User: The target is a DUF7768 domain-containing protein from Campylobacter, possibly just one domain of it: MKETMRLVYVASPYWFANETDVLSDAVQQARSQRSYAKPDKQAKRKEKSLKETMRLVYVASPYAAFKSGKVNADFMACMVARDECRKVKEAGYIPLSPVLAFSGVFSEEQRDEVLKAGLEMLSHCSYVYFSKHPASEFSKGMDIEREYARELGISELEI

The starting design is a 63-residue minibinder: MNEEYRRALDELEEIAEEYDNRDFLAFVEMGRRVADSMSDEDMEQMLAFLRDVAAEVIEEAEQ

Predicted structure:
């Protein structure tokens, strides 16, 4: 039996000052998007539109291409990832970056574990977005992500 | 200081353009795009990095 990686949402106390109004609106929007509709073309078109606008996008961006000797490699990778995630958000999707999610979570000795966790994260996304940042040209990690997305049939997001 | 950061990026952009270094220019432009999400400490780290790259760009071009 192969070991199964599981994706867990970690709740944290980073909310807006008026959390009740924000949470109520988000829940009502989610409920209206899942409301039962008669089987017809209108209901199918609405479901497709929801998937296209509120779907998770794995944001693949360079990490290892930044010099470790400058001691700013993690910082620069996070800044590039932030910039790419903002582009995905502005296009109407929900960005999910392994660089941002794992920064400060894994040690340098856990590189294989980080890769496996990232690929598991990718497998739960609707799309993958590959950074066009110049550092991406040399990223072996992004090559692996590209091949795995192709294997899973996960579509590349063009924006 | 947000204004101080912006002025520093303008100077770095001029260096990137003077030496026709597109990779460095891309870093400077990225630093400008993410500025509104950065703390003062983030801005200091970004400028330290970009200034190191600028020095390398100038040194390489001069010999």

Where do they meet?

Advisor: Binder helices 2 and 3 lie against a helical stretch of the target carrying Phe75, Met76, Met79 and Asp83, with a loop around Lys70 and a patch around Pro134 nearby. All structures and binding verdicts here come from computation, not measurement. Residues we discuss up to 63 are the binder's, and higher numbers are the target's. Each mutant is compared with the baseline, the best design so far.

User: What happens with Arg22Lys and Phe27Ser? In helix 2, Arg22 has no steady partner, while Phe27 rests on the target's Phe66, Met76 and His133.

Advisor: The mutant ranks worse, and no reliable bound arrangement emerges. Serine may leave the ring's space unfilled, but the replacements cannot be judged separately.

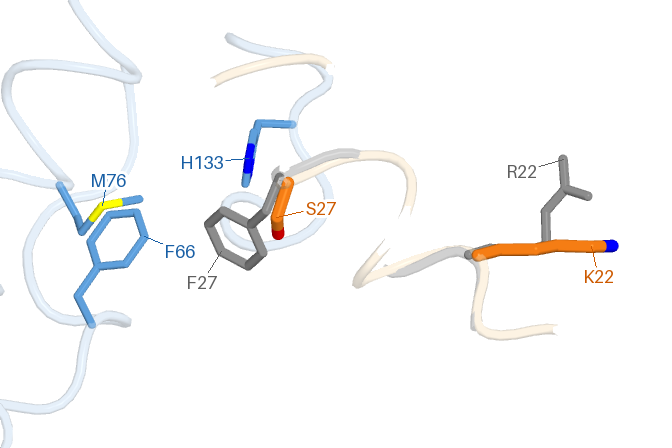
Phe27Ser and Arg22Lys are overlaid on the earlier pose near Phe66, Met76 and His133, with old side chains gray, new ones orange and target residues blue. Each close-up shows one of several predicted models, with close polar atoms joined by dashes; the text goes by what most predictions agree on, which may be fewer bonds.

User: What about Phe27Asp with Met30Leu? Met30, also in helix 2, lies against Met79, Val80 and Asp83.

Advisor: This pair is superior by the score and becomes the baseline. Asp27 still touches Met76 and hydrogen-bonds to His133, while Leu30 adds Met76 to methionine's partners. A polar link beside a snugger hydrophobic fit could explain the gain, though neither is isolated.

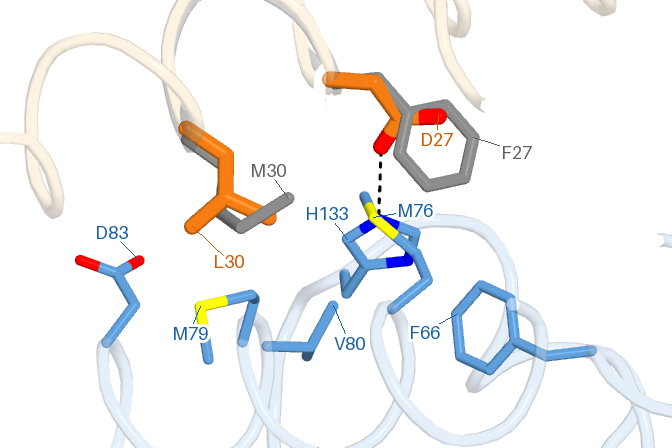
Phe27Asp and Met30Leu are shown with Met76, Met79, Val80, Asp83 and His133.

User: Met38, in the loop between these helices, touches Met79, and Phe49 in helix 3 touches Met76. How do Met38Ile and Phe49Tyr fare?

Advisor: They are expected to hurt. Both keep their partners, but the binder loses Val34's contact with Asp83, Asp36's salt bridge to Arg86 and Ser37's backbone hydrogen bond to Arg82. Branching in the loop or the added hydroxyl may shift the fit.

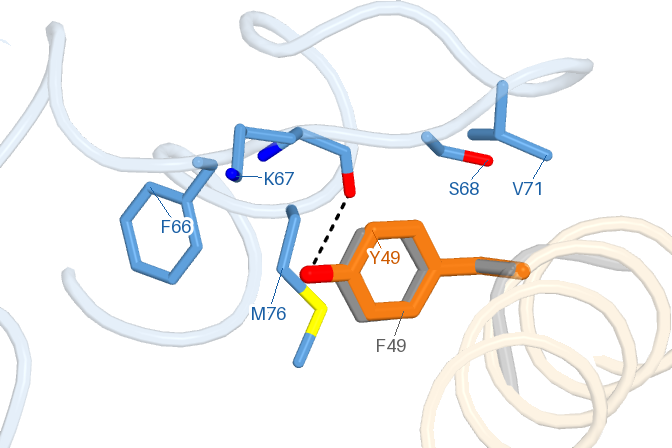
Phe49Tyr is shown with Phe66, Val71 and Met76.

User: And Met38Val with Glu56Asn? Glu56, in helix 3, forms a salt bridge with the target's Lys70.

Advisor: By the model, this mutant is less likely to bind, and its placement is uncertain. Asparagine lacks the charge for that bridge and valine has less reach than methionine, so either could be responsible.

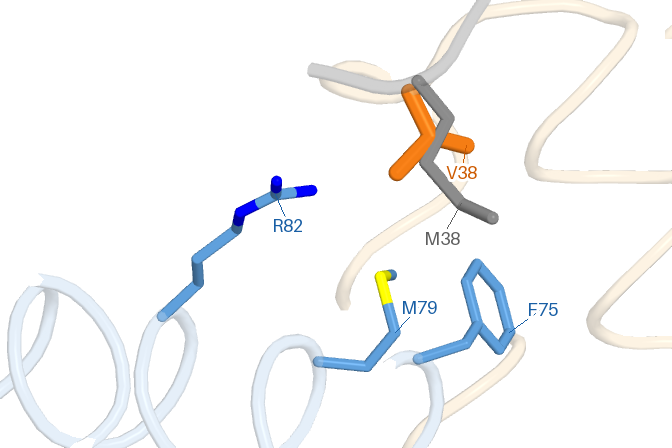
Met38Val is shown with Phe75, Met79 and Arg82.

User: Asp23, in helix 2, sits against Pro134. What does Asp23Val do?

Advisor: It ranks better and is carried forward. Val23 touches both Pro134 and Ala135, nonpolar residues that probably suit it better than a carboxylate. Arg22 gains a salt bridge to Glu137, Ala26 meets His133 and Val34 meets Met79, although some polar links to Arg82 and Arg86 disappear.

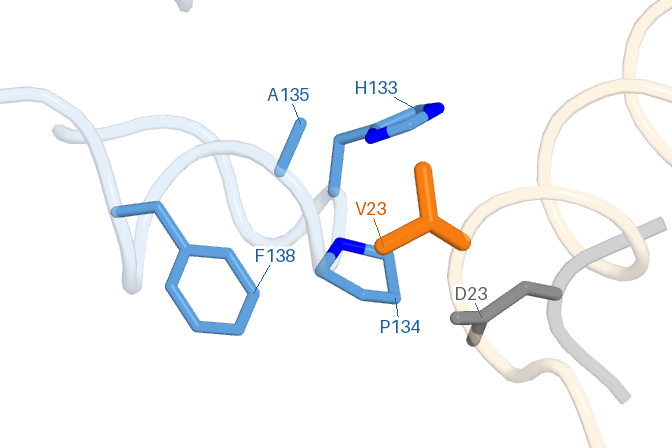
Asp23Val is shown with His133, Pro134, Ala135 and Phe138.

User: Asp27 has its His133 bond and Met76 contact, while Ala48 in helix 3 only grazes Val71 and Asn72. What of Asp27Glu with Ala48Val?

Advisor: The result is far inferior by the score. Glu27 merely brushes Phe66 and His133, Val48 has no stable partner, and Leu30 loses Met76. Glutamate may be too long to place its charge for the hydrogen bond, though valine could share the blame.

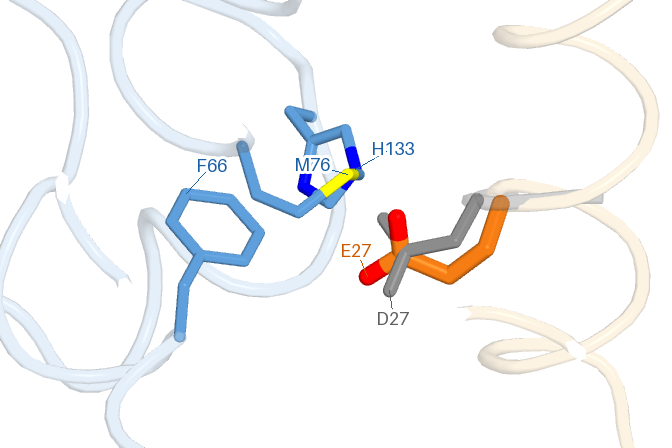
Asp27Glu is shown with Phe66, Met76 and His133.

User: In helix 3, Asp52 brushes Lys70 and Val71, and Val53 brushes Lys70. Suppose we take Asp52Gln and Val53Ser?

Advisor: Together they are expected to help, and both join the baseline. Gln52 lies against Lys70 and Val71 and hydrogen-bonds to the Val71 backbone, while Ser53 hydrogen-bonds to Lys70. Loops often expose backbone groups, which may be why a long side chain with an amide fits here.

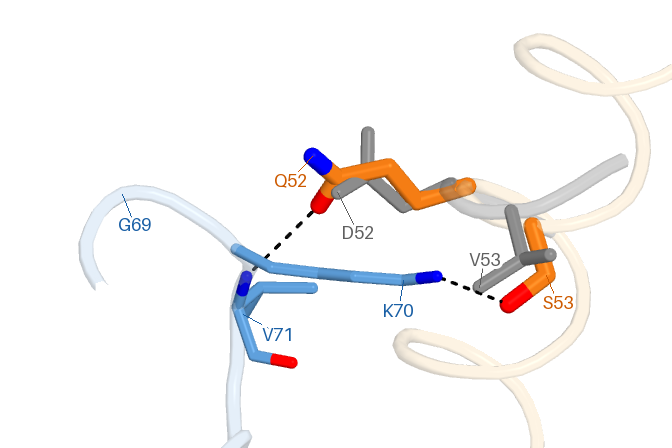
Asp52Gln and Val53Ser are shown with Gly69, Lys70 and Val71.

User: Val34, in helix 2, and Met38 both contact the target's Met79. How about Val34Thr and Met38Thr?

Advisor: That mutant ranks far worse, with no dependable pose. Putting two hydroxyl groups beside a methionine plausibly spoils a hydrophobic contact, though each one's share is unknown.

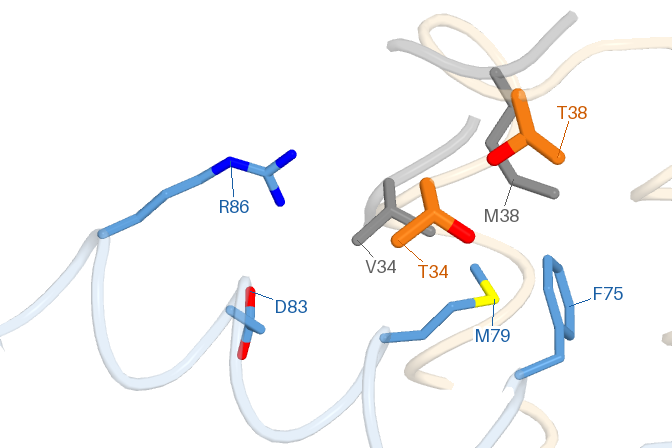
Val34Thr and Met38Thr are shown with Phe75, Met79, Asp83 and Arg86.

User: Arg22 now touches Pro134 and pairs with Glu137, and Asp42 in helix 3 rests on Phe75. What comes of Arg22Lys with Asp42Glu?

Advisor: Binding becomes less likely, by the model. Glu42 keeps Phe75 and gains a salt bridge to Arg82, but Lys22 holds nothing steadily. Val23 loses Ala135 and Ala26 loses His133, while links to Arg82, Asp83 and Arg86 return, suggesting a shift toward the other end of helix 2.

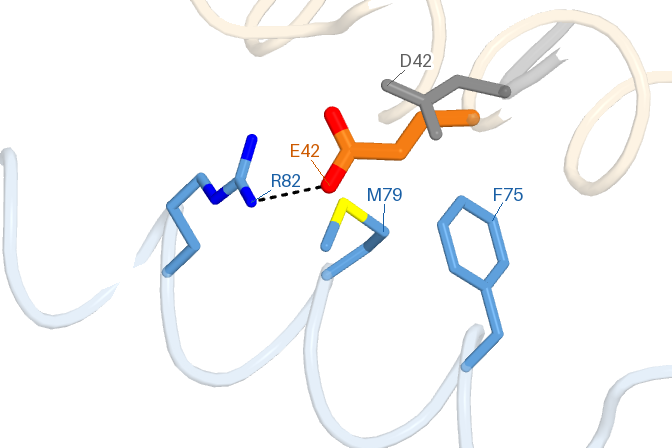
Asp42Glu is shown with Phe75, Met79 and Arg82.

User: And Arg22Lys alone, at that same contact with Pro134 and Glu137?

Advisor: It too is inferior by the score. Lys22 again finds no lasting partner and the same shift appears, so Asp42Glu is not needed to cause it. Charge alone seems insufficient: arginine's broad, flat tip may be better at engaging both proline and glutamate.

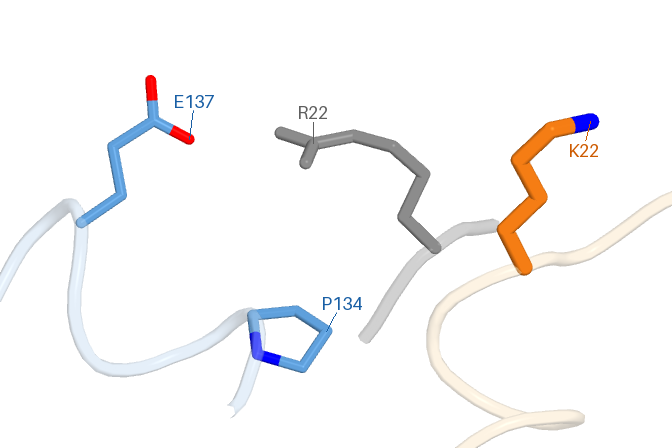
Arg22Lys is shown with Pro134 and Glu137.

User: In helix 3, Met46 covers Phe75, Met76 and Met79, and Phe49 now reaches Phe66, Lys70, Asn72, Ala73 and Met76. What about Met46Lys with Phe49Leu?

Advisor: These are expected to hurt badly, and the binder has no convincing position on the target. Lysine brings a charge to a hydrophobic patch and leucine offers less surface than the ring, so either might undermine the interface.

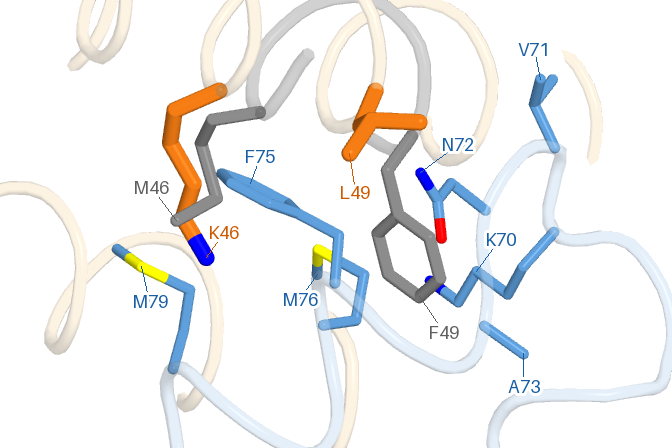
Met46Lys and Phe49Leu are shown with Lys70, Ala73, Phe75, Met76 and Met79.

User: How does Arg22Asn with Ala48Leu compare? Arg22 holds Pro134 and Glu137, and Ala48 skims Val71 and Asn72.

Advisor: It ranks much worse. Asn22 hardly reaches Pro134 and makes no salt bridge, Val23 loses Ala135, and Leu48 is as marginal as alanine. Losing arginine fits the earlier lysine result, though leucine may contribute.

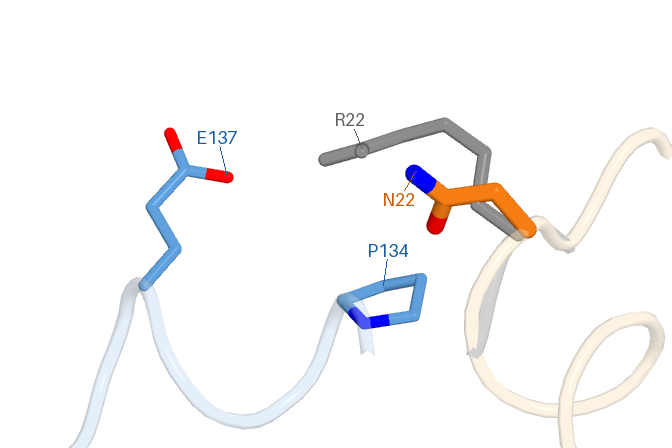
Arg22Asn is shown with Pro134 and Glu137.

User: What does Val34Ile do, where valine contacts Met79?

Advisor: The score is essentially unchanged, so the baseline stays. Ile34 touches Asp83 as well as Met79, but Leu30 loses Met76, Met38 loses Met79 and Gln52 no longer lies against Val71. The gain and losses may cancel.

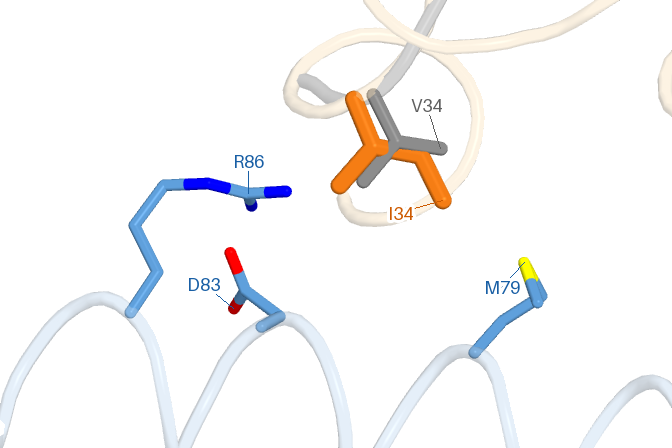
Val34Ile is shown with Met79, Asp83 and Arg86.

User: Take Ala48Asp with Phe49Ile, changing the alanine near Val71 and the ring lying among Phe66, Ala73 and Met76.

Advisor: By the model, this mutant is far less likely to bind. Asp48 has no steady partner, and Ile49 touches Val71, Phe75 and Met76, keeping only Met76 of the ring's neighbours. Val23 also leaves Pro134 and Ala135. A branched side chain probably cannot fill the ring's place, though the added charge may matter too.

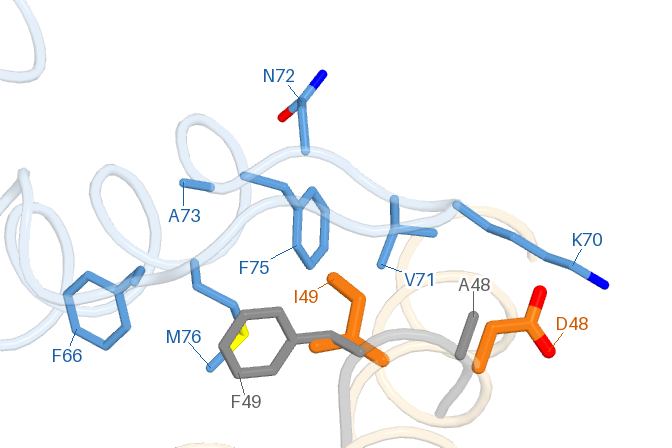
Ala48Asp and Phe49Ile are shown with Phe66, Val71, Ala73, Phe75 and Met76.

User: Leu30 sits among Met76, Met79, Val80 and Asp83. What follows from Leu30His?

Advisor: Alone, it is far inferior by the score, and no trustworthy pose remains. The largely hydrophobic surface that accepts methionine or leucine apparently cannot accommodate a rigid, polar ring, even with Asp83 nearby.

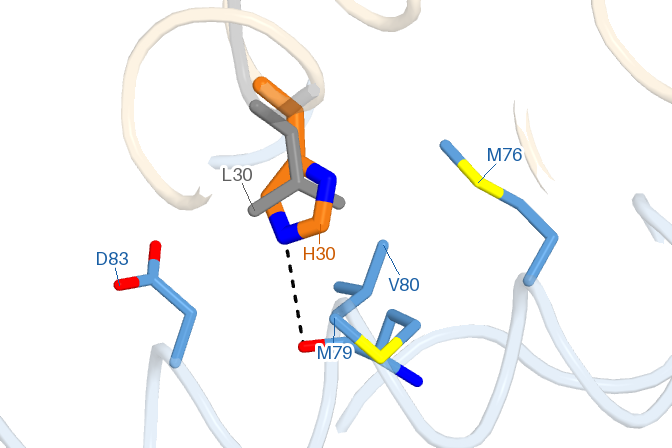
Leu30His is shown with Met76, Met79, Val80 and Asp83.

User: And Ser53Gly, at the serine that hydrogen-bonds to Lys70?

Advisor: It is expected to hurt. Gly53 makes no lasting contact, and at the far end of the site Arg22 loses Glu137 and Val23 loses Ala135. The missing hydroxyl is a likely cause, and glycine may also loosen the helix.

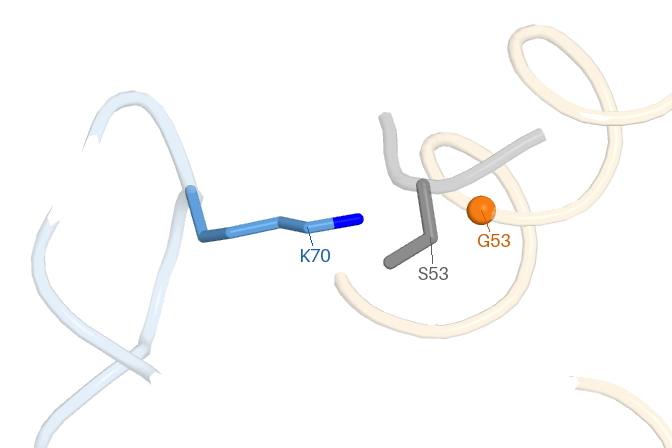
Ser53Gly is shown with Lys70.

User: Phe24, in helix 2, has no steady target contact, and Val34 touches Met79. What about Phe24Leu with Val34Ile?

Advisor: The mutant ranks better and becomes the baseline. Leu24 has no steady partner either, and Ile34 keeps Met79, while Leu30 loses Met76 and Met38 loses Met79. Since Val34Ile alone made little difference, Phe24Leu seems to matter, by itself or in combination. The contacts do not explain why.

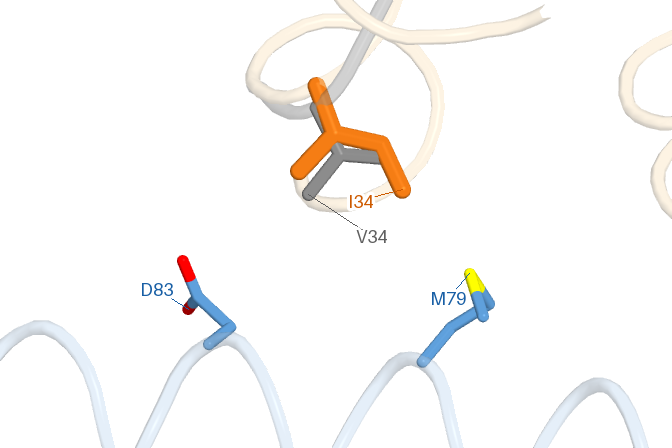
Val34Ile is shown with Met79 and Asp83.

User: Leu30 now touches Met79, Val80 and Asp83. Gln45, in helix 3, contacts Asn72 and Phe75, with a backbone hydrogen bond to Asn72. How do Leu30Met and Gln45Thr fare?

Advisor: They make binding less likely, by the model. Met30 keeps leucine's partners, and Thr45 keeps both neighbours but not the hydrogen bond. Val23 also loses Pro134 and Ala135, and Phe49 loses Phe66. Threonine may be too short, or methionine may reseat the helix.

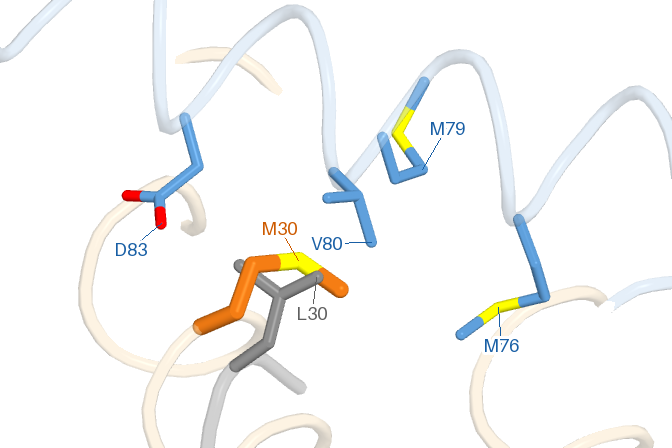
Leu30Met is shown with Met76, Met79, Val80 and Asp83.

User: Asp27 touches Met76 and bonds to His133, while Gln52 lies on Lys70 and Val71 and now bonds to the backbone of Gly69 and Val71. What about Asp27Glu with Gln52Met?

Advisor: This pair is expected to hurt greatly. Glu27 stays on Met76, and Met52 on Lys70 and Val71, but their hydrogen bonds are gone. That suggests touching is not enough at these positions, without showing which loss costs more.

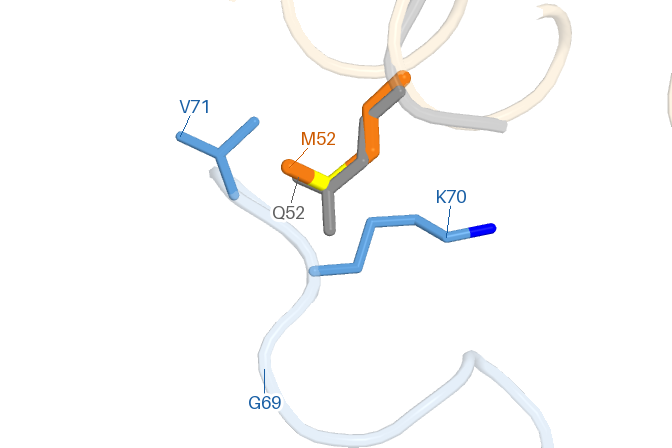
Gln52Met is shown with Gly69, Lys70 and Val71.

User: Which design is best overall?

Advisor: The one combining Asp23Val, Phe24Leu, Phe27Asp, Met30Leu, Val34Ile, Asp52Gln and Val53Ser. It ranks far better than the start, and its predicted interface is confident.

Its sequence is: MNEEYRRALDELEEIAEEYDNRVLLADVELGRRIADSMSDEDMEQMLAFLRQSAAEVIEEAEQ

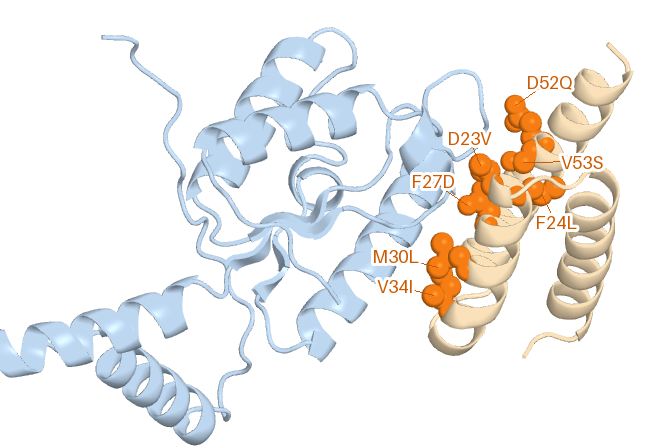
The whole final complex shows the target in pale blue, the binder in pale orange and the side chains that differ from the start as orange spheres.

User: So what does this target want from a binder?

Advisor: The predictions favor a hydrophobic centre with well-placed polar contacts around it. Over the target's Phe75, Met76, Met79 and Val80, that means Leu30, valine or isoleucine at 34, Met46 and an aromatic Phe49. At the Pro134 patch, they favor nonpolar Val23, Arg22 reaching Glu137 and the short Asp27 bonding to His133. Along the target's loop, Gln45, Gln52 and Ser53 supply hydrogen bonds and Glu56 pairs with Lys70, while Arg33 pairs with Asp83 at the other edge. Leu24 is favored alongside Ile34, for unclear reasons.

The predictions disfavor histidine at 30, lysine at 22 and glycine at 53, each tested alone. Evidence from paired replacements is less direct, but warns against lengthening Asp27, replacing Met38 or Phe49, and making 34 or 46 polar. Extra links to the target's Arg82 and Arg86 do not appear to compensate for a loosened hold on the Pro134 patch.